Student: The target is a LytTR family transcriptional regulator from Cytophagales, possibly just one domain of it: MLKVSQKEVLYIEGGKDYVKIVTPAKVYLMHETMKDMQENLGDKFIRVHRSYIVAADHIKIIKADAVVLSNDNQIPIGSLYKQELLDYFKK

The starting nanobody, numbered sequentially along its chain, is: DVQLVESGGGVVQPGGSLRLSCVASGYSISSLGLGWYRQAPGKEREKVAHIYLGGSTFYADSAKGRFTISRDESKNTVYLQMNSLRPEDTAAYYCRAFLSETLAAYWGQGTLVTVSS

In silico complex, binder last:
């Protein structure tokens, strides 16, 4: 049985049949859709791209076309997701 | 850990109705994503309906307009109301919970639905 602390998750990447749950220690595979992950993970996670959900607490920099995470990975921002991302941090 | 117990399956004629129940223990259903899956003999398990943490819902095309997922937090129970049943709805129906804190999925043991004339 897969058990991953939500706090350890940096980002989630969509694949064909699985999502990749990326943490500093390991990458886990889970049979789940991006829509289900987005809807079930709550507001500490932001979908930034058709294929990516990132942990808000791990975003270091928001560039025009990518976010830079605390581990220096860069995750692309999809055009349909950019406004939601910007709105998340306006407050 | 989450435990899930389904009930409400049975034999029904085409056009009939059934309500499936899934009682959760170990966590409040307010903290869980909850859904119903089914598996007919010789077929892959398919997602039928899901209710997310925020209350939004998903329905498979085969279920839209006939099935309704709902929950009752006071009874820690999720339901699947199945109306206008057809022979192709015959399957074992499974409740599934997703716990976001641990990104873990939990399954019930299933309840059998048979639709026959």
């Amino acid at each position: 049985m897969l058990k991953v602390s939500q706090k350890e998750v940096l980002y989630i990447e969509g694949g064909k049949d699985y999502v990749k749950i990326v943490t500093p220690a390991k990458v886990y595979l889970m049979h789940e859709t991006m829509k289900d992950m987005q809807e079930n993970l709550g507001d500490k996670f932001i979908r930034v791209h058709r294929s990516y959900i990132v942990a808000a607490d791990h975003i270091k920099i928001i560039k025009a076309d990518a976010v830079v995470l605390s581990n220096d990975n860069q995750i692309p921002i999809g055009s349909l997701y950019k406004q939601e991302l910007l709105d998340y941090f306006k407050k | 850990d989450v435990q899930l117990v389904e009930s409400g399956g049975g034999v029904v004629q085409p056009g009939g109705s059934l309500r499936l129940s899934c009682v959760a223990s170990g966590y409040s259903i307010s903290s869980l994503g909850l859904g119903w899956y089914r598996q007919a003999p010789g077929k892959e398990r398919e997602k039928v309906a899901h209710i997310y943490l925020g209350g939004s819902t998903f329905y498979a095309d085969s279920a839209k307009g006939r099935f309704t997922i709902s929950r009752d937090e006071s009874k820690n129970t999720v339901y699947l109301q199945m109306n206008s049943l057809r022979p192709e709805d015959t399957a074992a129906y499974y409740c599934r919970a997703f716990l976001s804190e641990t990104l873990a999925a939990y399954w019930g043991q299933g309840t059998l639905v048979t639709v026959s004339s």

Tutor: However plausible they seem, all the structures and binding effects here are predictions, not measurements.

Student: The first variant combines Leu53Ile in CDR2 with Phe98Ile in CDR3. Leu53 rests against the target's Asn40, and Phe98 against its Met30, Met37 and Asn40. Does binding rise?

Tutor: No, predicted binding falls sharply, and no reliable complex emerges. Isoleucine may be too small to cover both methionines as the ring does, but the two changes can't be separated.

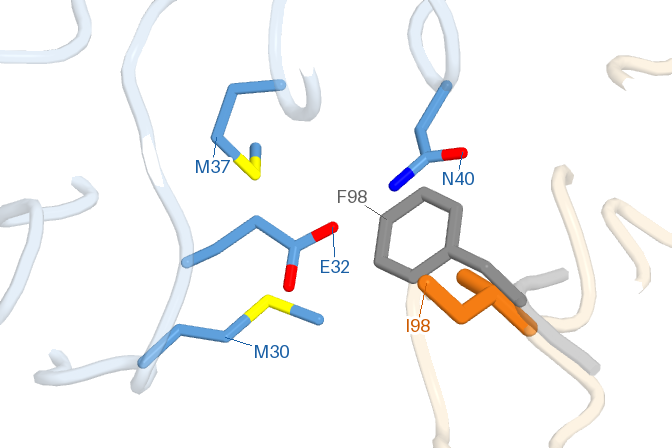
Phe98Ile near target Met30, Met37 and Asn40, with the old side chain gray, the new one orange and target residues blue. Only one of the repeated predictions is pictured each time, with dashes for its possible hydrogen bonds; the text follows the consensus of the predictions, so the two can differ.

Student: What's the verdict on His50Ile with Tyr52Glu, both in CDR2? His50 grazes the target's Asn40, while Tyr52 hydrogen-bonds to its Asp36 and lies against Asp36 and Glu39.

Tutor: Unfavourable, with much weaker predicted binding and no dependable placement. Glutamate beside two target acids probably meets repulsion, though losing the histidine could also matter.

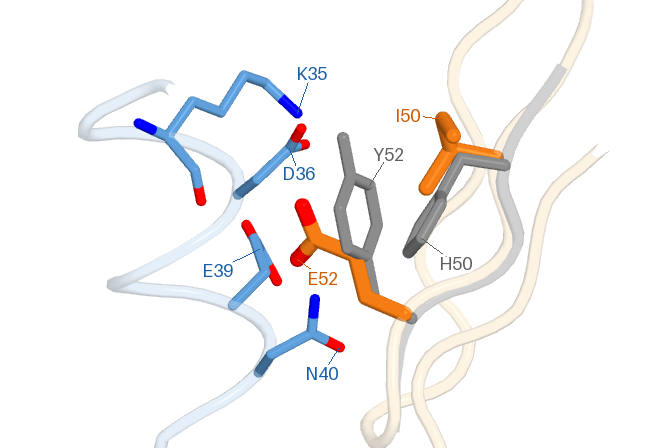
Tyr52Glu and His50Ile, overlaid on the earlier pose, near target Asp36, Glu39 and Asn40.

Student: Is Leu53Met, at that contact with the target's Asn40, a gain or a loss?

Tutor: Seemingly a wash, as predicted binding hardly moves. Methionine only brushes Asn40, so close side-chain packing here may matter little. The starting design remains the template.

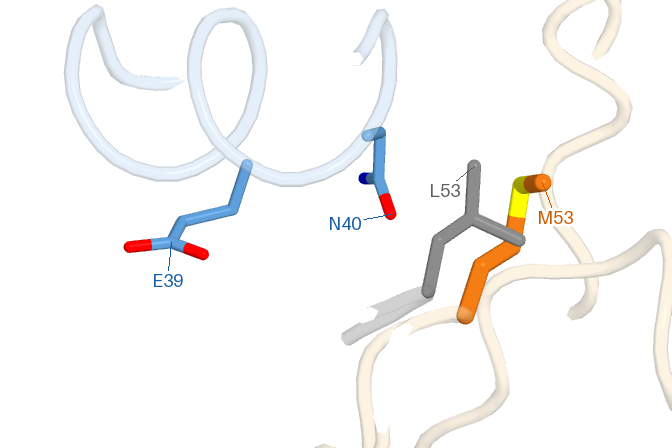
Leu53Met beside target Glu39 and Asn40.

Student: Leu103 in CDR3 nestles among the target's Gln6, Ile21, Met37 and Leu41. Does Leu103Tyr make a better binder?

Tutor: No, a far poorer one is predicted, with no clear binding position. This mostly greasy pocket probably lacks room for a ring and hydroxyl.

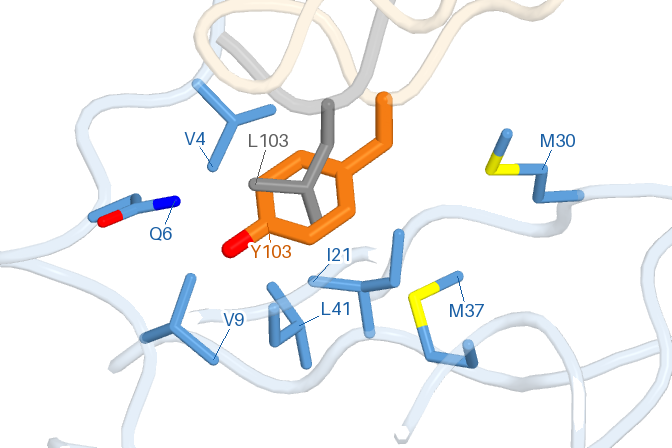
Leu103Tyr among target Gln6, Ile21, Met37 and Leu41.

Student: Gly54 in CDR2 has no lasting target contact, and Thr102 in CDR3 forms a backbone hydrogen bond with the target's Val4. Would Gly54Thr with Thr102Glu count as affinity-maturing?

Tutor: Yes, predicted affinity improves, and this becomes the template. Thr54 lies against the target's Glu39 and hydrogen-bonds to it, including backbone to backbone, and Leu53 gains a backbone bond to Glu39 too. Glu102 keeps the Val4 bond, which needs no particular side chain. The new contacts suggest a firmer hold on the target's helix, but neither change is tested alone.

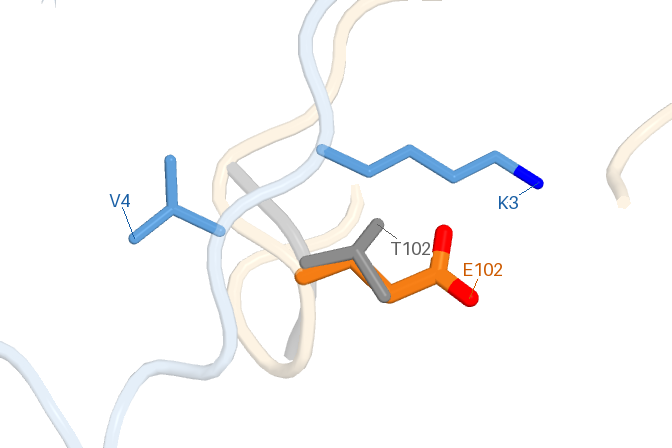
Thr102Glu beside target Lys3 and Val4.

Student: In this template, Leu103 also touches the target's Val9 and bonds to its Val4 backbone. Is Leu103Tyr going to bind worse here?

Tutor: Yes, far worse by prediction, again without a settled pose. The same result on two templates suggests that the pocket itself resists tyrosine.

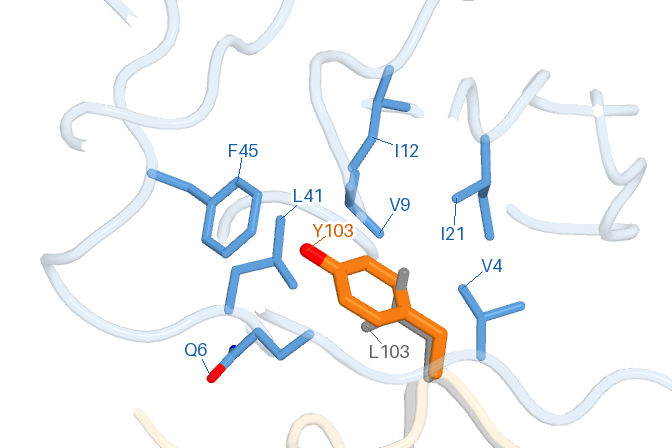
Leu103Tyr among target Val4, Val9, Ile21 and Leu41.

Student: Phe98 covers the target's Met30, Met37 and Asn40. Nearby Ser100 touches its Leu41 and makes a backbone hydrogen bond with its Gln6. Does binding rise after Phe98Leu with Ser100Asp?

Tutor: No, computed binding drops steeply, and the placement becomes uncertain. Leucine offers less surface than the ring, and aspartate puts a charge beside greasy Leu41. Either could be responsible.

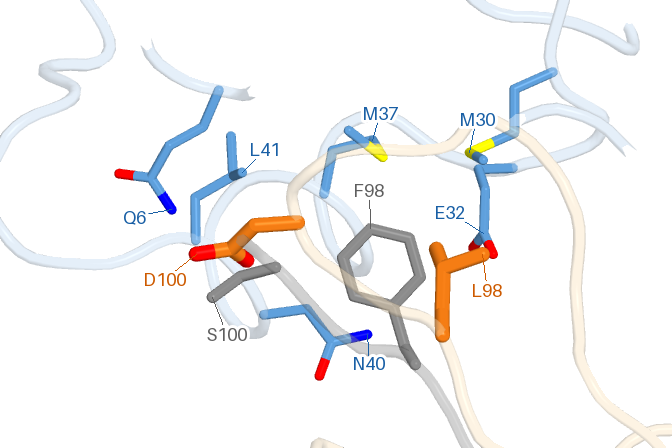
Phe98Leu and Ser100Asp, overlaid on the earlier pose, near target Gln6, Met30, Met37 and Leu41.

Student: Like Ser100, Glu101 holds the target's Gln6 through a backbone bond. What's the verdict on Ser100Tyr with Glu101Leu?

Tutor: Strongly unfavourable in the prediction, with no convincing complex. Backbone bonds depend on loop shape, which a bulky tyrosine or the loss of a polar glutamate might disturb.

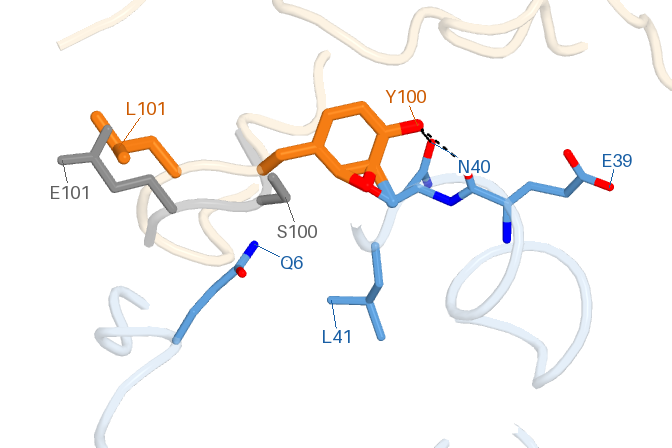
Ser100Tyr and Glu101Leu near target Gln6 and Leu41.

Student: Is Leu103Thr, in the pocket lined by the target's Val9, Ile21, Met37 and Leu41, a gain or a loss?

Tutor: Seemingly a large loss, and the modelled binder finds no firm position. Threonine is shorter and more polar, so it probably underfills the pocket. Together with tyrosine, that suggests a need for both the right size and a nonpolar surface.

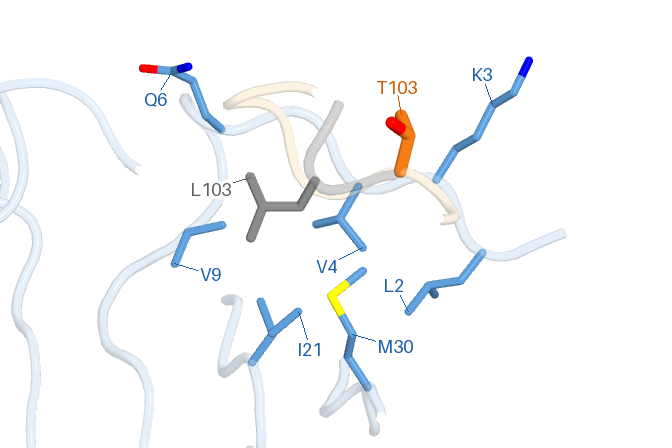
Leu103Thr, overlaid on the earlier pose, near target Val4, Val9 and Ile21.

Student: Tyr52 bonds to the target's Asp36, and Ser56, also in CDR2, to its Glu39. Does Tyr52Lys with Ser56Phe beat the template?

Tutor: No, it's predicted to be much poorer, with no trustworthy pose. Lysine might seem suited to those acids, but it gives up the ring's packing, while phenylalanine can't replace serine's hydrogen bond. The pair doesn't show which matters more.

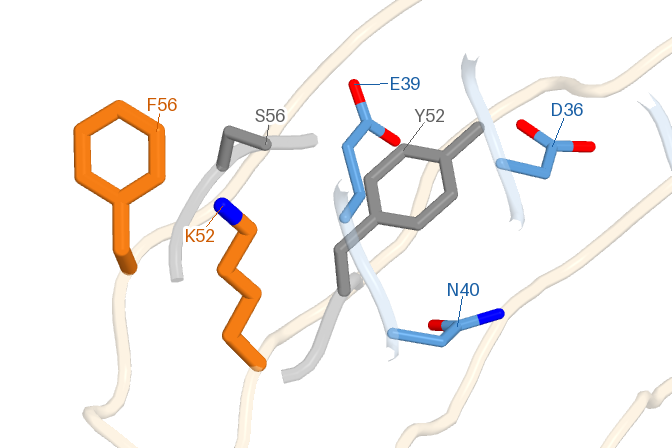
Tyr52Lys and Ser56Phe near target Asp36, Glu39 and Asn40.

Student: Leu53 now meets the target's Glu39 backbone as well as its Asn40, and Leu103 fills the pocket by its Ile21. Would Leu53Met with Leu103Asp mature affinity?

Tutor: No, it badly erodes predicted affinity and leaves the pose unresolved. Leu53Met alone is neutral on the starting design, so aspartate is the likelier cause. Burying a charge among hydrocarbon side chains is costly.

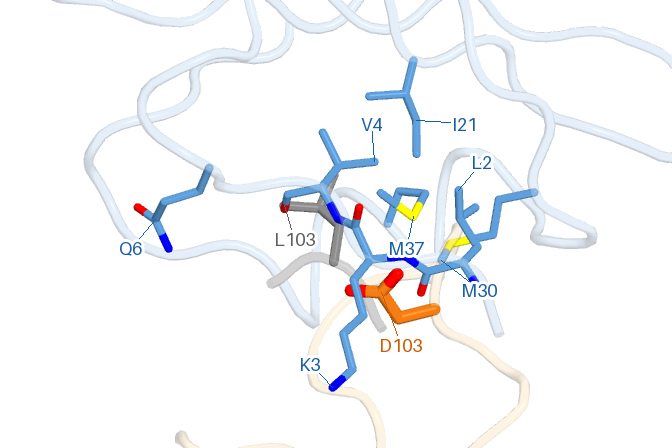
Leu103Asp, overlaid on the earlier pose, near target Val4, Ile21 and Met37.

Student: Ser56 hydrogen-bonds to the target's Glu39, and its neighbour Thr57 makes no consistent contact. Is Ser56Asn with Thr57Leu going to bind worse?

Tutor: No, it's predicted to bind better and becomes the template. Asn56 keeps the hydrogen bond and also rests against Glu39, plausibly because its amide reaches further. Leu57 makes no consistent contact either, though an indirect contribution remains possible.

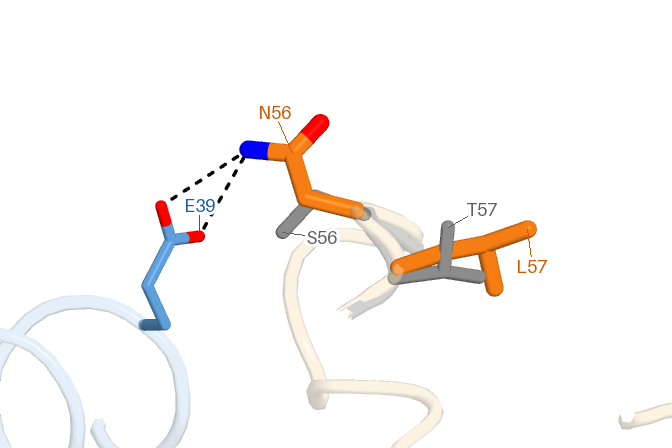
Ser56Asn and Thr57Leu near target Glu39.

Student: Tyr52 lies against the target's Asp36 and Glu39, and Phe98 against its Met30, Met37 and Asn40. Does binding rise with Tyr52Ile and Phe98Gly?

Tutor: No, predicted binding falls a long way, and no credible complex forms. Isoleucine lacks the hydroxyl for Asp36, and glycine leaves no side chain at all, so two supports probably go at once.

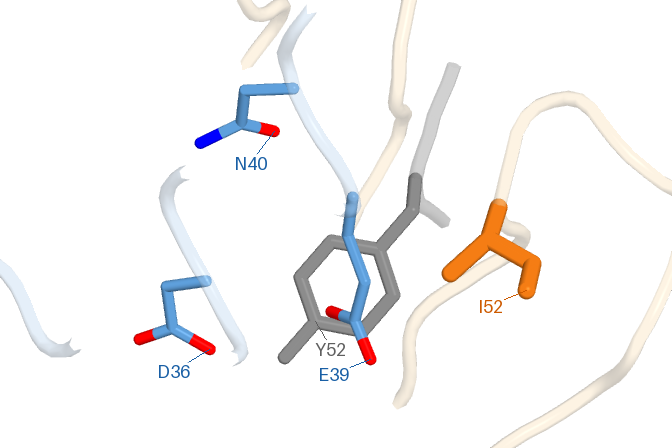
Tyr52Ile near target Asp36, Glu39 and Asn40.

Student: Ala105 in CDR3 has no regular contact with the target. What's the verdict on Ala105Trp?

Tutor: Favourable: predicted binding improves, and this becomes the template. Trp105 lies against the target's Met30 and Glu32 and hydrogen-bonds to Glu32. A broad ring with an NH donor likely suits a methionine beside an acid. Other contacts shift too. His50 bonds to the target's Asn40 and Tyr52 touches it, while Leu53 loses a backbone bond to it. Phe98 trades the target's Met37 for Leu41.

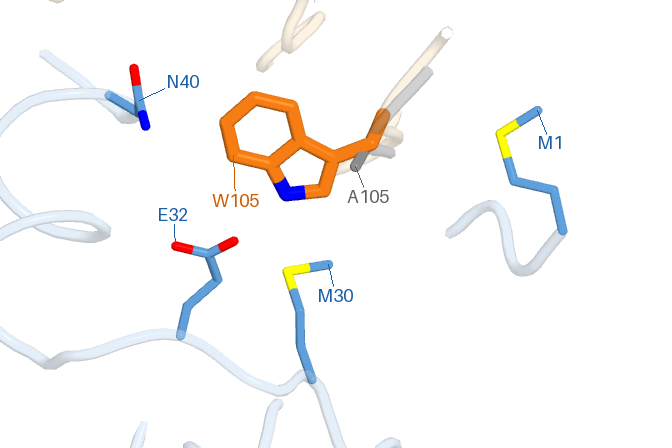
Ala105Trp beside target Met30 and Glu32.

Student: Tyr106, next along CDR3, leans on the target's Met1. Is Tyr106Ile a gain or a loss?

Tutor: Seemingly a large loss in predicted binding. Ile106 scarcely reaches Met1, and Ser100 loses touch with the target's Leu41, although Glu102 gains contact with its Lys3. The ring may help seat the loop, but these modest shifts don't fully explain so large a drop.

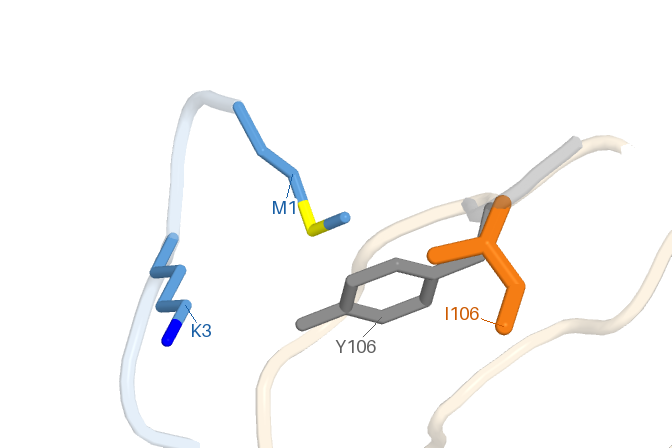
Tyr106Ile near target Met1 and Lys3.

Student: Tyr52 bonds to the target's Asp36 and now touches Asp36, Glu39 and Asn40. Does Tyr52Lys alone make a better binder?

Tutor: No, a much poorer one is predicted, with no reliable placement. So lysine does harm even without Ser56Phe. Opposite charge apparently can't replace a rigid ring that lies along the helix and presents a hydroxyl.

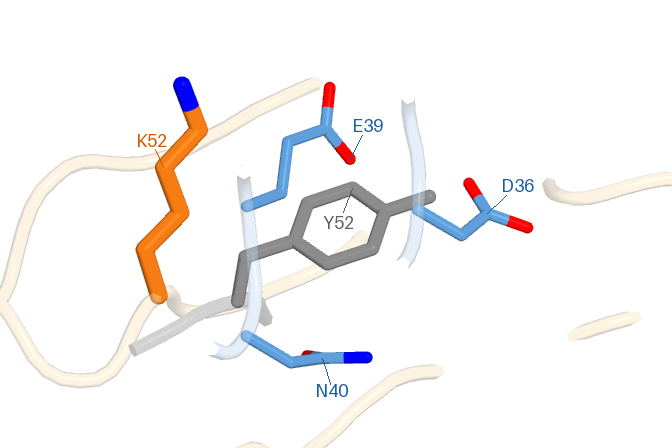
Tyr52Lys near target Asp36, Glu39 and Asn40.

Student: Which design comes out best overall?

Tutor: The one carrying Gly54Thr, Ser56Asn, Thr57Leu, Thr102Glu and Ala105Trp. It's predicted to bind far better than the start, with moderate confidence in its interface: DVQLVESGGGVVQPGGSLRLSCVASGYSISSLGLGWYRQAPGKEREKVAHIYLTGNLFYADSAKGRFTISRDESKNTVYLQMNSLRPEDTAAYYCRAFLSEELAWYWGQGTLVTVSS

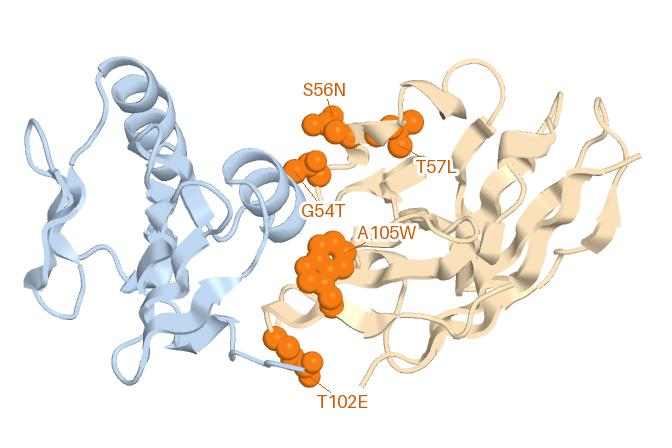
The final complex, with the target pale blue, the binder pale orange and side chains that differ from the start as orange spheres.

Student: What does this target want from a binder?

Tutor: The predictions favour a CDR3 that combines backbone bonds to the target's Val4 and Gln6 with well-fitted hydrophobic side chains. That means leucine at 103 for the pocket by the target's Val9, Ile21 and Leu41, tryptophan at 105 for its Met30 and Glu32, and tyrosine at 106 for its Met1. Phe98 and a small residue at 100 look worth keeping, though they only change alongside other positions.

In CDR2, they favour tyrosine at 52 along the target's helix, with neutral hydrogen-bonding residues facing its Glu39, such as Thr54 and Asn56, each introduced as part of a pair. Salt bridges from the binder's Asp1, Lys47 and Arg96 to the target's Lys3, Asp36 and Glu32 are present at both start and finish, but go untested.

The predictions argue against bulky, polar or charged replacements at 103, against giving up the interface's aromatic rings, and against choosing a residue for its charge alone. They favour adding contacts from underused positions while keeping the existing anchors.